Interviewer: The target is UDP-N-acetylglucosamine transferase subunit ALG13, from an unclassified Microbacterium.

Target sequence: MPSVLDEFDAFASEAPEHALRVFVTLGTIRPYRFDALVEGVLSSGVATDSTVWQLGVTSRAGLPGKVFEQMSSAAFDEAVAEADVVVTHAGVGSILALLNAGKFPIVVARRRARGEHVDDHQLQAAALIERTGVGVVAEPHEVTPGLVEHAARMRVLAR

Starting minibinder: LSKIEIDFLVVAFAIAALKKKYSDDAKFDDYMLDEEEKGKYWAVFHVEDKGEELFHYFNIVLKDGKFKIESQSSEDAADN

All structures and binding outcomes here are computer predictions, not measurements.

Step one changes the binder with p.Glu5Pro, p.Ala12Ser and p.Ala26Tyr. Glu5 touches target Ser3 and Leu128 and forms a salt bridge with Arg131, Ala12 grazes target Val92 and Leu96, and Ala26 has no steady partner. Is affinity expected to increase?

Designer: No, a decrease is expected, so the starting design remains our reference. The variant cannot be placed reliably. Proline removes the charge and may distort the first helix, though the other substitutions could contribute.

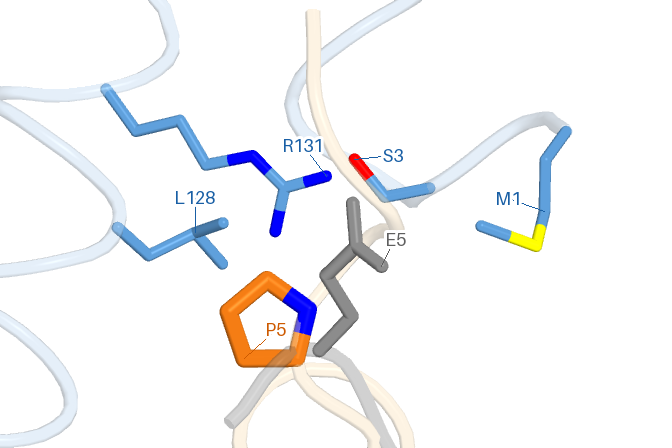
p.Glu5Pro near target Ser3, Leu128 and Arg131, overlaid on the earlier pose, with the old side chain gray, the new one orange and target residues blue. Throughout, dashed lines are the polar contacts of just the one model drawn; some don't hold up in repeat predictions, and the text doesn't count them.

Interviewer: Next come p.Phe8Leu, p.Ile15Val and p.Tyr31Pro. Phe8 nestles among target Val4, Leu5, Val92, Leu96, Ala125 and Leu128. Ile15 meets target Val92, and Tyr31 meets target Ile29, Tyr32 and Val118. Would this variant bind less well than the reference?

Designer: Yes, less well, by prediction, with no dependable arrangement. Each side chain shrinks, which plausibly leaves hydrophobic surface uncovered.

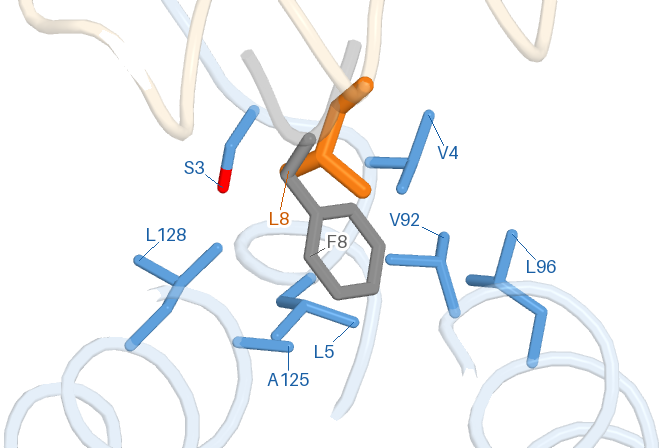
p.Phe8Leu among target Leu5, Val92, Leu96 and Leu128.

Interviewer: Consider p.Ile4Leu, p.Leu9Ile and p.Lys27Ile. Ile4 rests on target Leu128 and Leu9 on target Val4, while Lys27 touches target Thr28 and hydrogen-bonds to the Met71 backbone. Before I order these, do they hurt binding?

Designer: Yes, predicted binding suffers, and the placement is uncertain. Isoleucine cannot reproduce lysine's side-chain hydrogen bonding, but the reshaped helix residues may matter too.

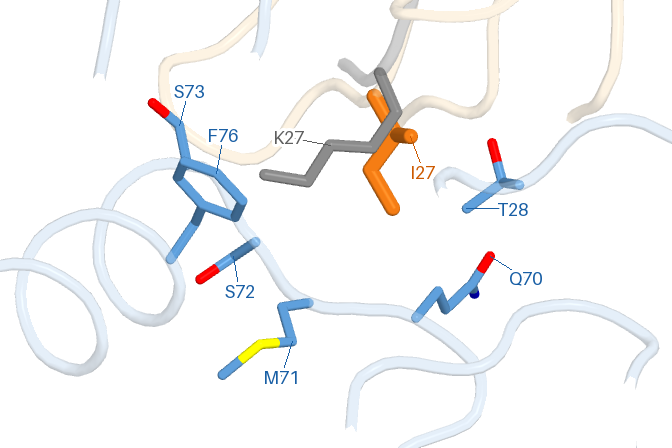
p.Lys27Ile near target Thr28, Met71 and Ser73.

Interviewer: Sort p.Asp7Ile, p.Asp29His and p.Tyr31Phe, together, into stronger binder, weaker binder or no change. Asp7 skims target Gln124, Asp29 touches target Gly27 and hydrogen-bonds to Thr28 and Ile29, and Tyr31 lies against target Ile29, Tyr32 and Val118.

Designer: Weaker binder, computationally. No convincing complex emerges. Losing carboxylates and a hydroxyl may cost polar interactions, but I cannot single one out.

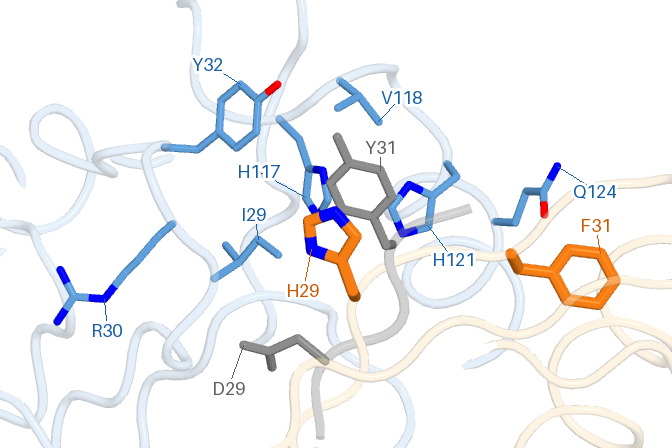
p.Asp29His and p.Tyr31Phe near target Ile29, Tyr32 and Val118, overlaid on the earlier pose.

Interviewer: Would p.Leu1Ala, p.Ala12Tyr and p.Tyr31Phe strengthen the grip? Leu1 covers target Met1 and Pro2, Ala12 sits just beside target Val92 and Leu96, and Tyr31 has the same neighbours as before.

Designer: No, the predicted grip weakens, and the binder's position is unresolved. Alanine offers less surface at the tip, and tyrosine may crowd the helix face.

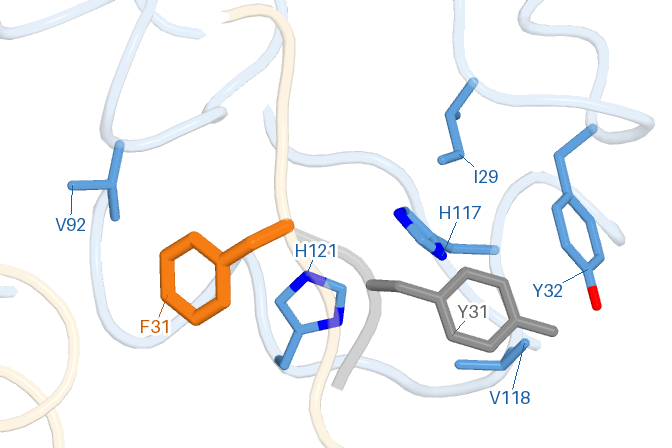
p.Tyr31Phe near target Ile29, Tyr32 and Val118.

Interviewer: Can I order p.Val11Phe with p.Asp30Leu without worrying about losing binding? Val11 touches target Val92, and Asp30 hydrogen-bonds to target His121 and the Val92 backbone.

Designer: No, predicted binding drops, with no trustworthy docking. Leucine's side chain cannot accept hydrogen bonds, and phenylalanine may be too bulky.

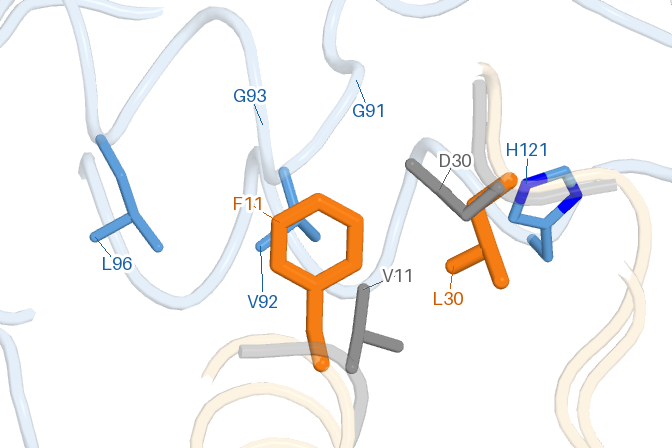
p.Asp30Leu and p.Val11Phe near target Val92 and His121, overlaid on the earlier pose.

Interviewer: Are p.Asp24Tyr and p.Asp29His expected to increase affinity? Asp24's backbone bonds to target Ser73, and Asp29 engages target Gly27, Thr28 and Ile29.

Designer: No, essentially no change is expected, so the reference stays. Tyr24 only brushes target Ser73 and Ala74, and His29 grazes target Thr28. The binder shifts, bringing Ile4, Phe8 and Val11 against target Ala125, Ile95 and Leu96, respectively. Better helix packing may offset the lost hydrogen bonds.

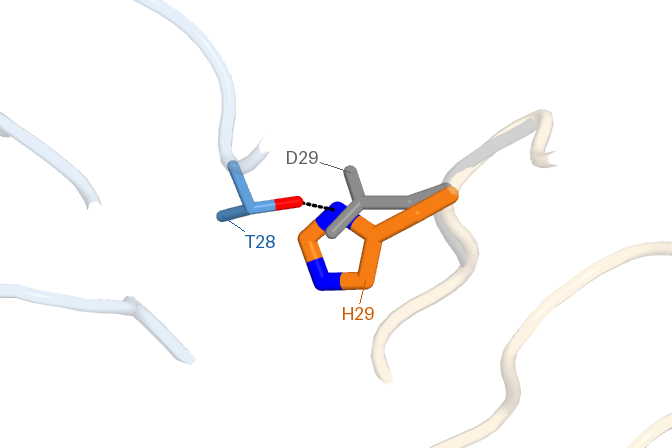
p.Asp29His beside target Thr28, with the old binder overlaid on the new pose.

Interviewer: Take p.Asp25Ile, p.Asp30Ser and p.Tyr31Leu. Asp25 touches target Ser72 and bonds to the Ser73 backbone, Asp30 bonds to target Val92 and His121, and Tyr31 leans on target Ile29, Tyr32 and Val118. Would this bind less well?

Designer: Yes, less well in the prediction, and its orientation is unclear. The loop gives up carboxylates and an aromatic ring, possibly loosening its anchorage.

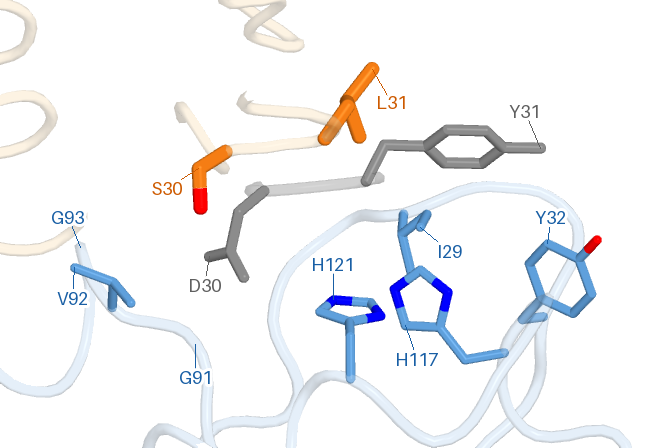
p.Tyr31Leu and p.Asp30Ser near target Ile29, Val92 and His121.

Interviewer: Before I order p.Leu9Lys, p.Asp29Gln and p.Glu48Lys, do they hurt binding? Leu9 contacts target Val4, Asp29 holds target Thr28 and Ile29, and strand residue Glu48 hydrogen-bonds to target Gln70.

Designer: Yes, modelled binding suffers. All three make the binder more positive, perhaps unwelcome near target Arg30 and Arg110, but without a credible structure that is speculation.

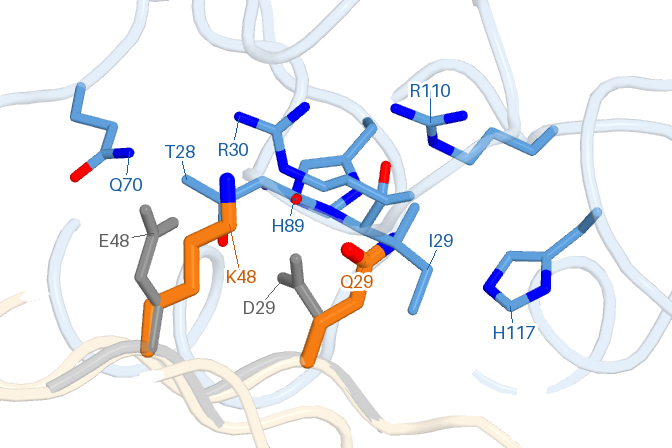
p.Asp29Gln and p.Glu48Lys near target Thr28, Arg30 and Gln70, overlaid on the earlier pose.

Interviewer: Which bin takes p.Leu9Asn with p.Glu48Asp: stronger, weaker or unchanged? Again, Leu9 touches target Val4, and Glu48 bonds to target Gln70.

Designer: Stronger binder, by a large predicted margin, and this becomes the reference. Asn9 hydrogen-bonds to the backbone of target Pro2 and Val4 and touches Ser3, while Asp48 has no lasting contact. The binder shifts, with Ile4 reaching target Ala125 and Phe8 reaching target Ile95. The short amide probably pins the target's exposed N-terminal backbone as leucine cannot, although neither substitution is tested alone.

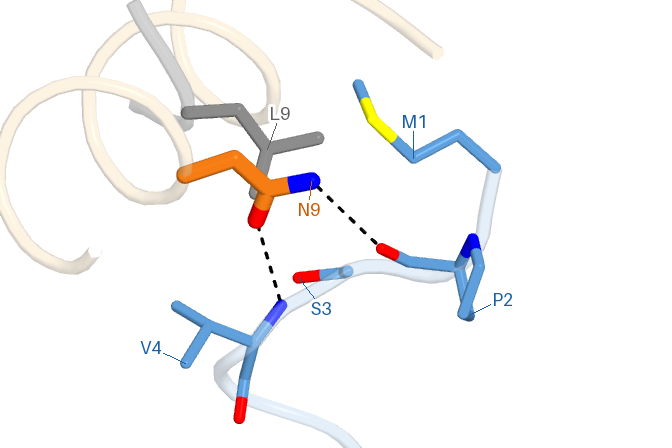
p.Leu9Asn beside target Pro2, Ser3 and Val4.

Interviewer: Would p.Lys27Val and p.Gly65Leu strengthen the grip? Lys27 now rests on target Ser73, and loop residue Gly65 skims target Met1.

Designer: No, the predicted grip weakens sharply. Val27 and Leu65 keep those same neighbours, so contacts don't explain it. Glycine may permit a turn that leucine strains.

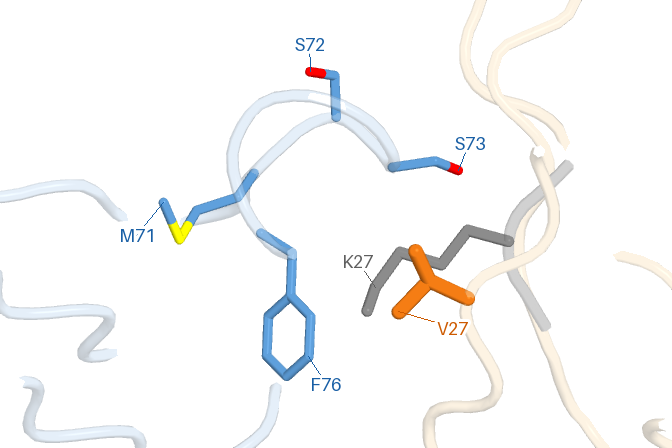
p.Lys27Val near target Ser72, Ser73 and Phe76.

Interviewer: Can I safely order p.Leu1Ala with p.Gly65Ile? Leu1 spans target Met1, Pro2 and Ser3, and Gly65 just reaches target Met1.

Designer: No, predicted binding falls steeply, and no reliable complex forms. Both substitutions revisit positions changed in earlier losses, so trimming Leu1 and stiffening the glycine loop are each suspect.

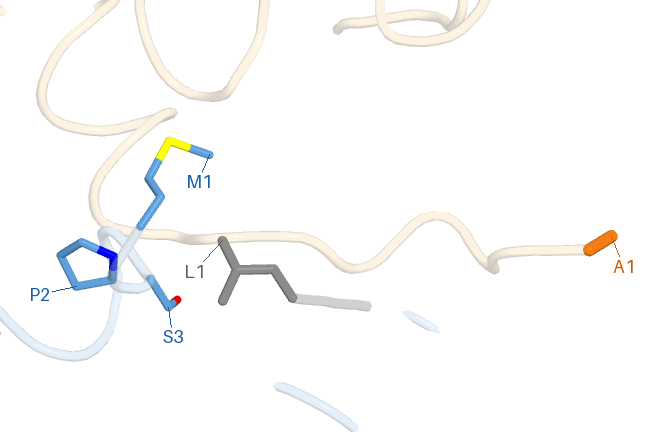
p.Leu1Ala beside target Met1, Pro2 and Ser3, overlaid on the earlier pose.

Interviewer: Are p.Leu1Gln, p.Asn9Gln and p.Asp25Thr expected to raise affinity? Leu1 covers the target's N-terminus, Asn9 bonds to target Pro2 and Val4, and Asp25's backbone bonds to target Ser73.

Designer: No, a large decrease is expected. Gln1 bonds to the target Met1 backbone, and Thr25 merely touches target Ser73. Gln9 keeps the bond to target Pro2 but loses the one to Val4. The binder moves, pulling Ile4 off target Ala125 and Phe8 off target Ile95. The longer amide may misalign the helix, and Glu5's restored salt bridge to target Arg131 does not compensate.

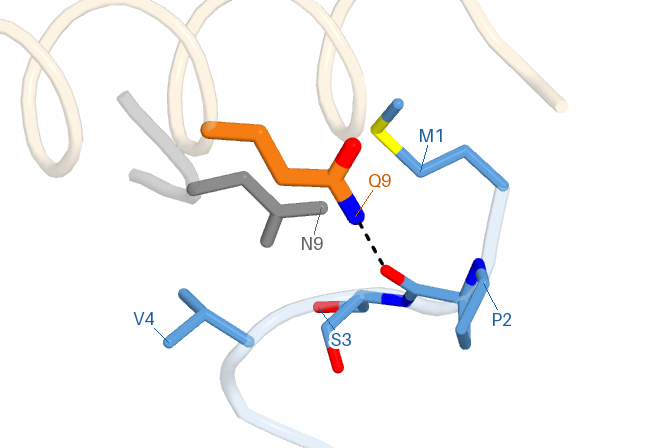
p.Asn9Gln beside target Met1, Pro2, Ser3 and Val4.

Interviewer: Now p.Asp7Glu, p.Asp29Pro and p.Tyr31His. Asp7 grazes target Val92, Asp29 no longer has a steady partner, and Tyr31 bonds to the target Gly93 backbone. Would this bind less well than the reference?

Designer: No, it is predicted to bind better, and becomes the reference. Glu7 lies against target Val92 and hydrogen-bonds to His121. Pro29 meets target Thr28 and Ile29, His31 meets target Val92, and Phe8 adds target Ile129. Glutamate's extra reach and proline's rigidity could both help.

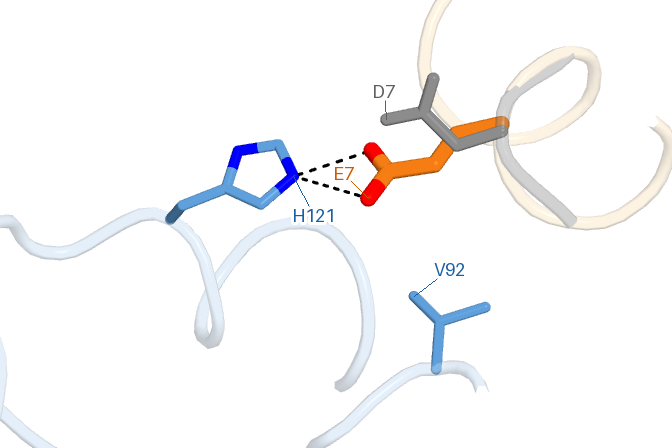
p.Asp7Glu beside target Val92 and His121.

Interviewer: Before I order p.Asp25His, p.Lys27Val and p.Phe28Lys, do they hurt binding? Asp25 touches target Ser72 and bonds to the Ser73 backbone, Lys27 bonds to the target Met71 backbone, and Phe28 makes no consistent contact.

Designer: No, they help predicted binding, and we carry them forward. His25 hydrogen-bonds to target Asp77 and, through its backbone, Ser73. Val27 only brushes target Ser73, while Lys28 lies along target Ser72 and Ser73, and Pro29 reaches target Phe76. Histidine plausibly suits the acidic neighbour better than aspartate does. Valine is tolerated here, which casts more suspicion on p.Gly65Leu in the earlier pair.

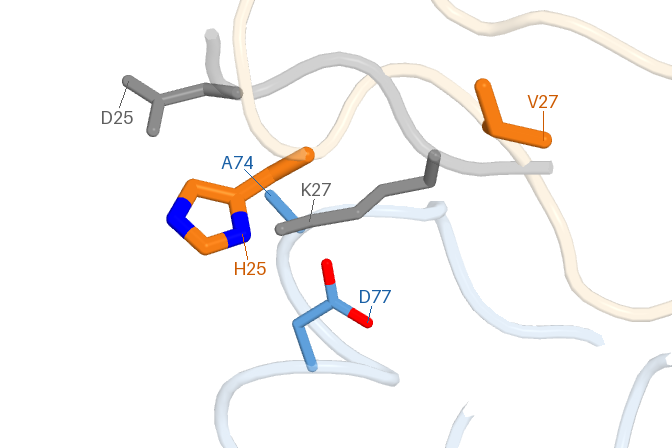
p.Asp25His and p.Lys27Val near target Ala74 and Asp77, with the old binder overlaid on the new pose.

Interviewer: Sort p.Glu7Gln, p.Phe8Leu and p.His25Phe: stronger, weaker or unchanged? Glu7 holds target Val92 and His121, Phe8 fills the target's hydrophobic patch, and His25 bonds to target Ser73 and Asp77.

Designer: Much weaker, as modelled. Gln7 and Phe25 lose steady contact, and Leu8 no longer reaches target Ile95, Ala125 or Ile129. Charge, ring size and hydrogen bonding could each account for some of the loss.

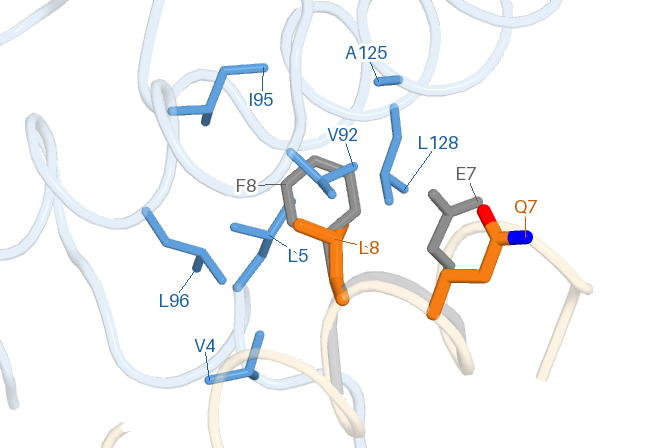
p.Phe8Leu and p.Glu7Gln near target Val92, Ile95, Ala125 and Leu128.

Interviewer: Would p.Val11Phe and p.Phe67Ile strengthen the grip? Val11 sits on target Val92 and Leu96, and strand residue Phe67 touches target Met1.

Designer: No, the computed grip weakens greatly. Phe11 adds target Gly93, and Ile67 still touches target Met1. However, Glu7 leaves target Val92, Pro29 leaves target Ser94, and Asp30 loses its bond to the target Thr28 backbone. The larger ring may wedge its neighbours away, though replacing Phe67 could also disturb the fold.

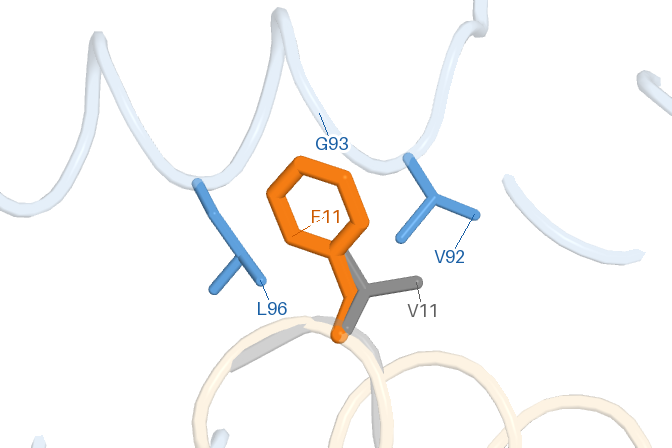
p.Val11Phe beside target Val92, Gly93 and Leu96.

Interviewer: Which design comes out best overall?

Designer: The one from step fifteen, predicted to bind far better than the start, with a confidently modelled interface. It carries p.Asp7Glu, p.Leu9Asn, p.Asp25His, p.Lys27Val, p.Phe28Lys, p.Asp29Pro, p.Tyr31His and p.Glu48Asp.

Final sequence: LSKIEIEFNVVAFAIAALKKKYSDHAVKPDHMLDEEEKGKYWAVFHVDDKGEELFHYFNIVLKDGKFKIESQSSEDAADN

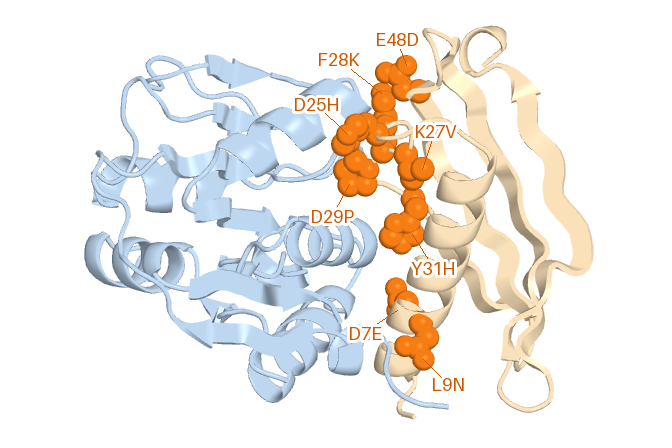
The whole final complex, with the target pale blue, the binder pale orange and side chains that differ from the start as orange spheres.

Interviewer: What does this target want from a binder?

Designer: The predictions favor a helix with a large aromatic, Phe8, seated among target Leu5, Val92, Ile95, Leu96, Ala125, Leu128 and Ile129. Smaller hydrophobic residues surround it: Ile4, Val11, Ala12 and Ile15. At the edges, they favor Leu1 over the target's N-terminus, the short amide Asn9 bonding to that backbone, and Glu7 long enough to reach target His121.

In the binder's loop, they favor a hydrogen-bonding His25 facing target Asp77, Lys28 along target Ser72 and Ser73, Pro29 against target Phe76 and Ser94, Asp30 bonding to target Thr28, and His31 on target Val92.

They disfavor variants that shrink Phe8, enlarge Val11, lengthen Asn9, or replace Leu1, Asp30 or Gly65. Because substitutions always come in groups, each individual preference remains an inference.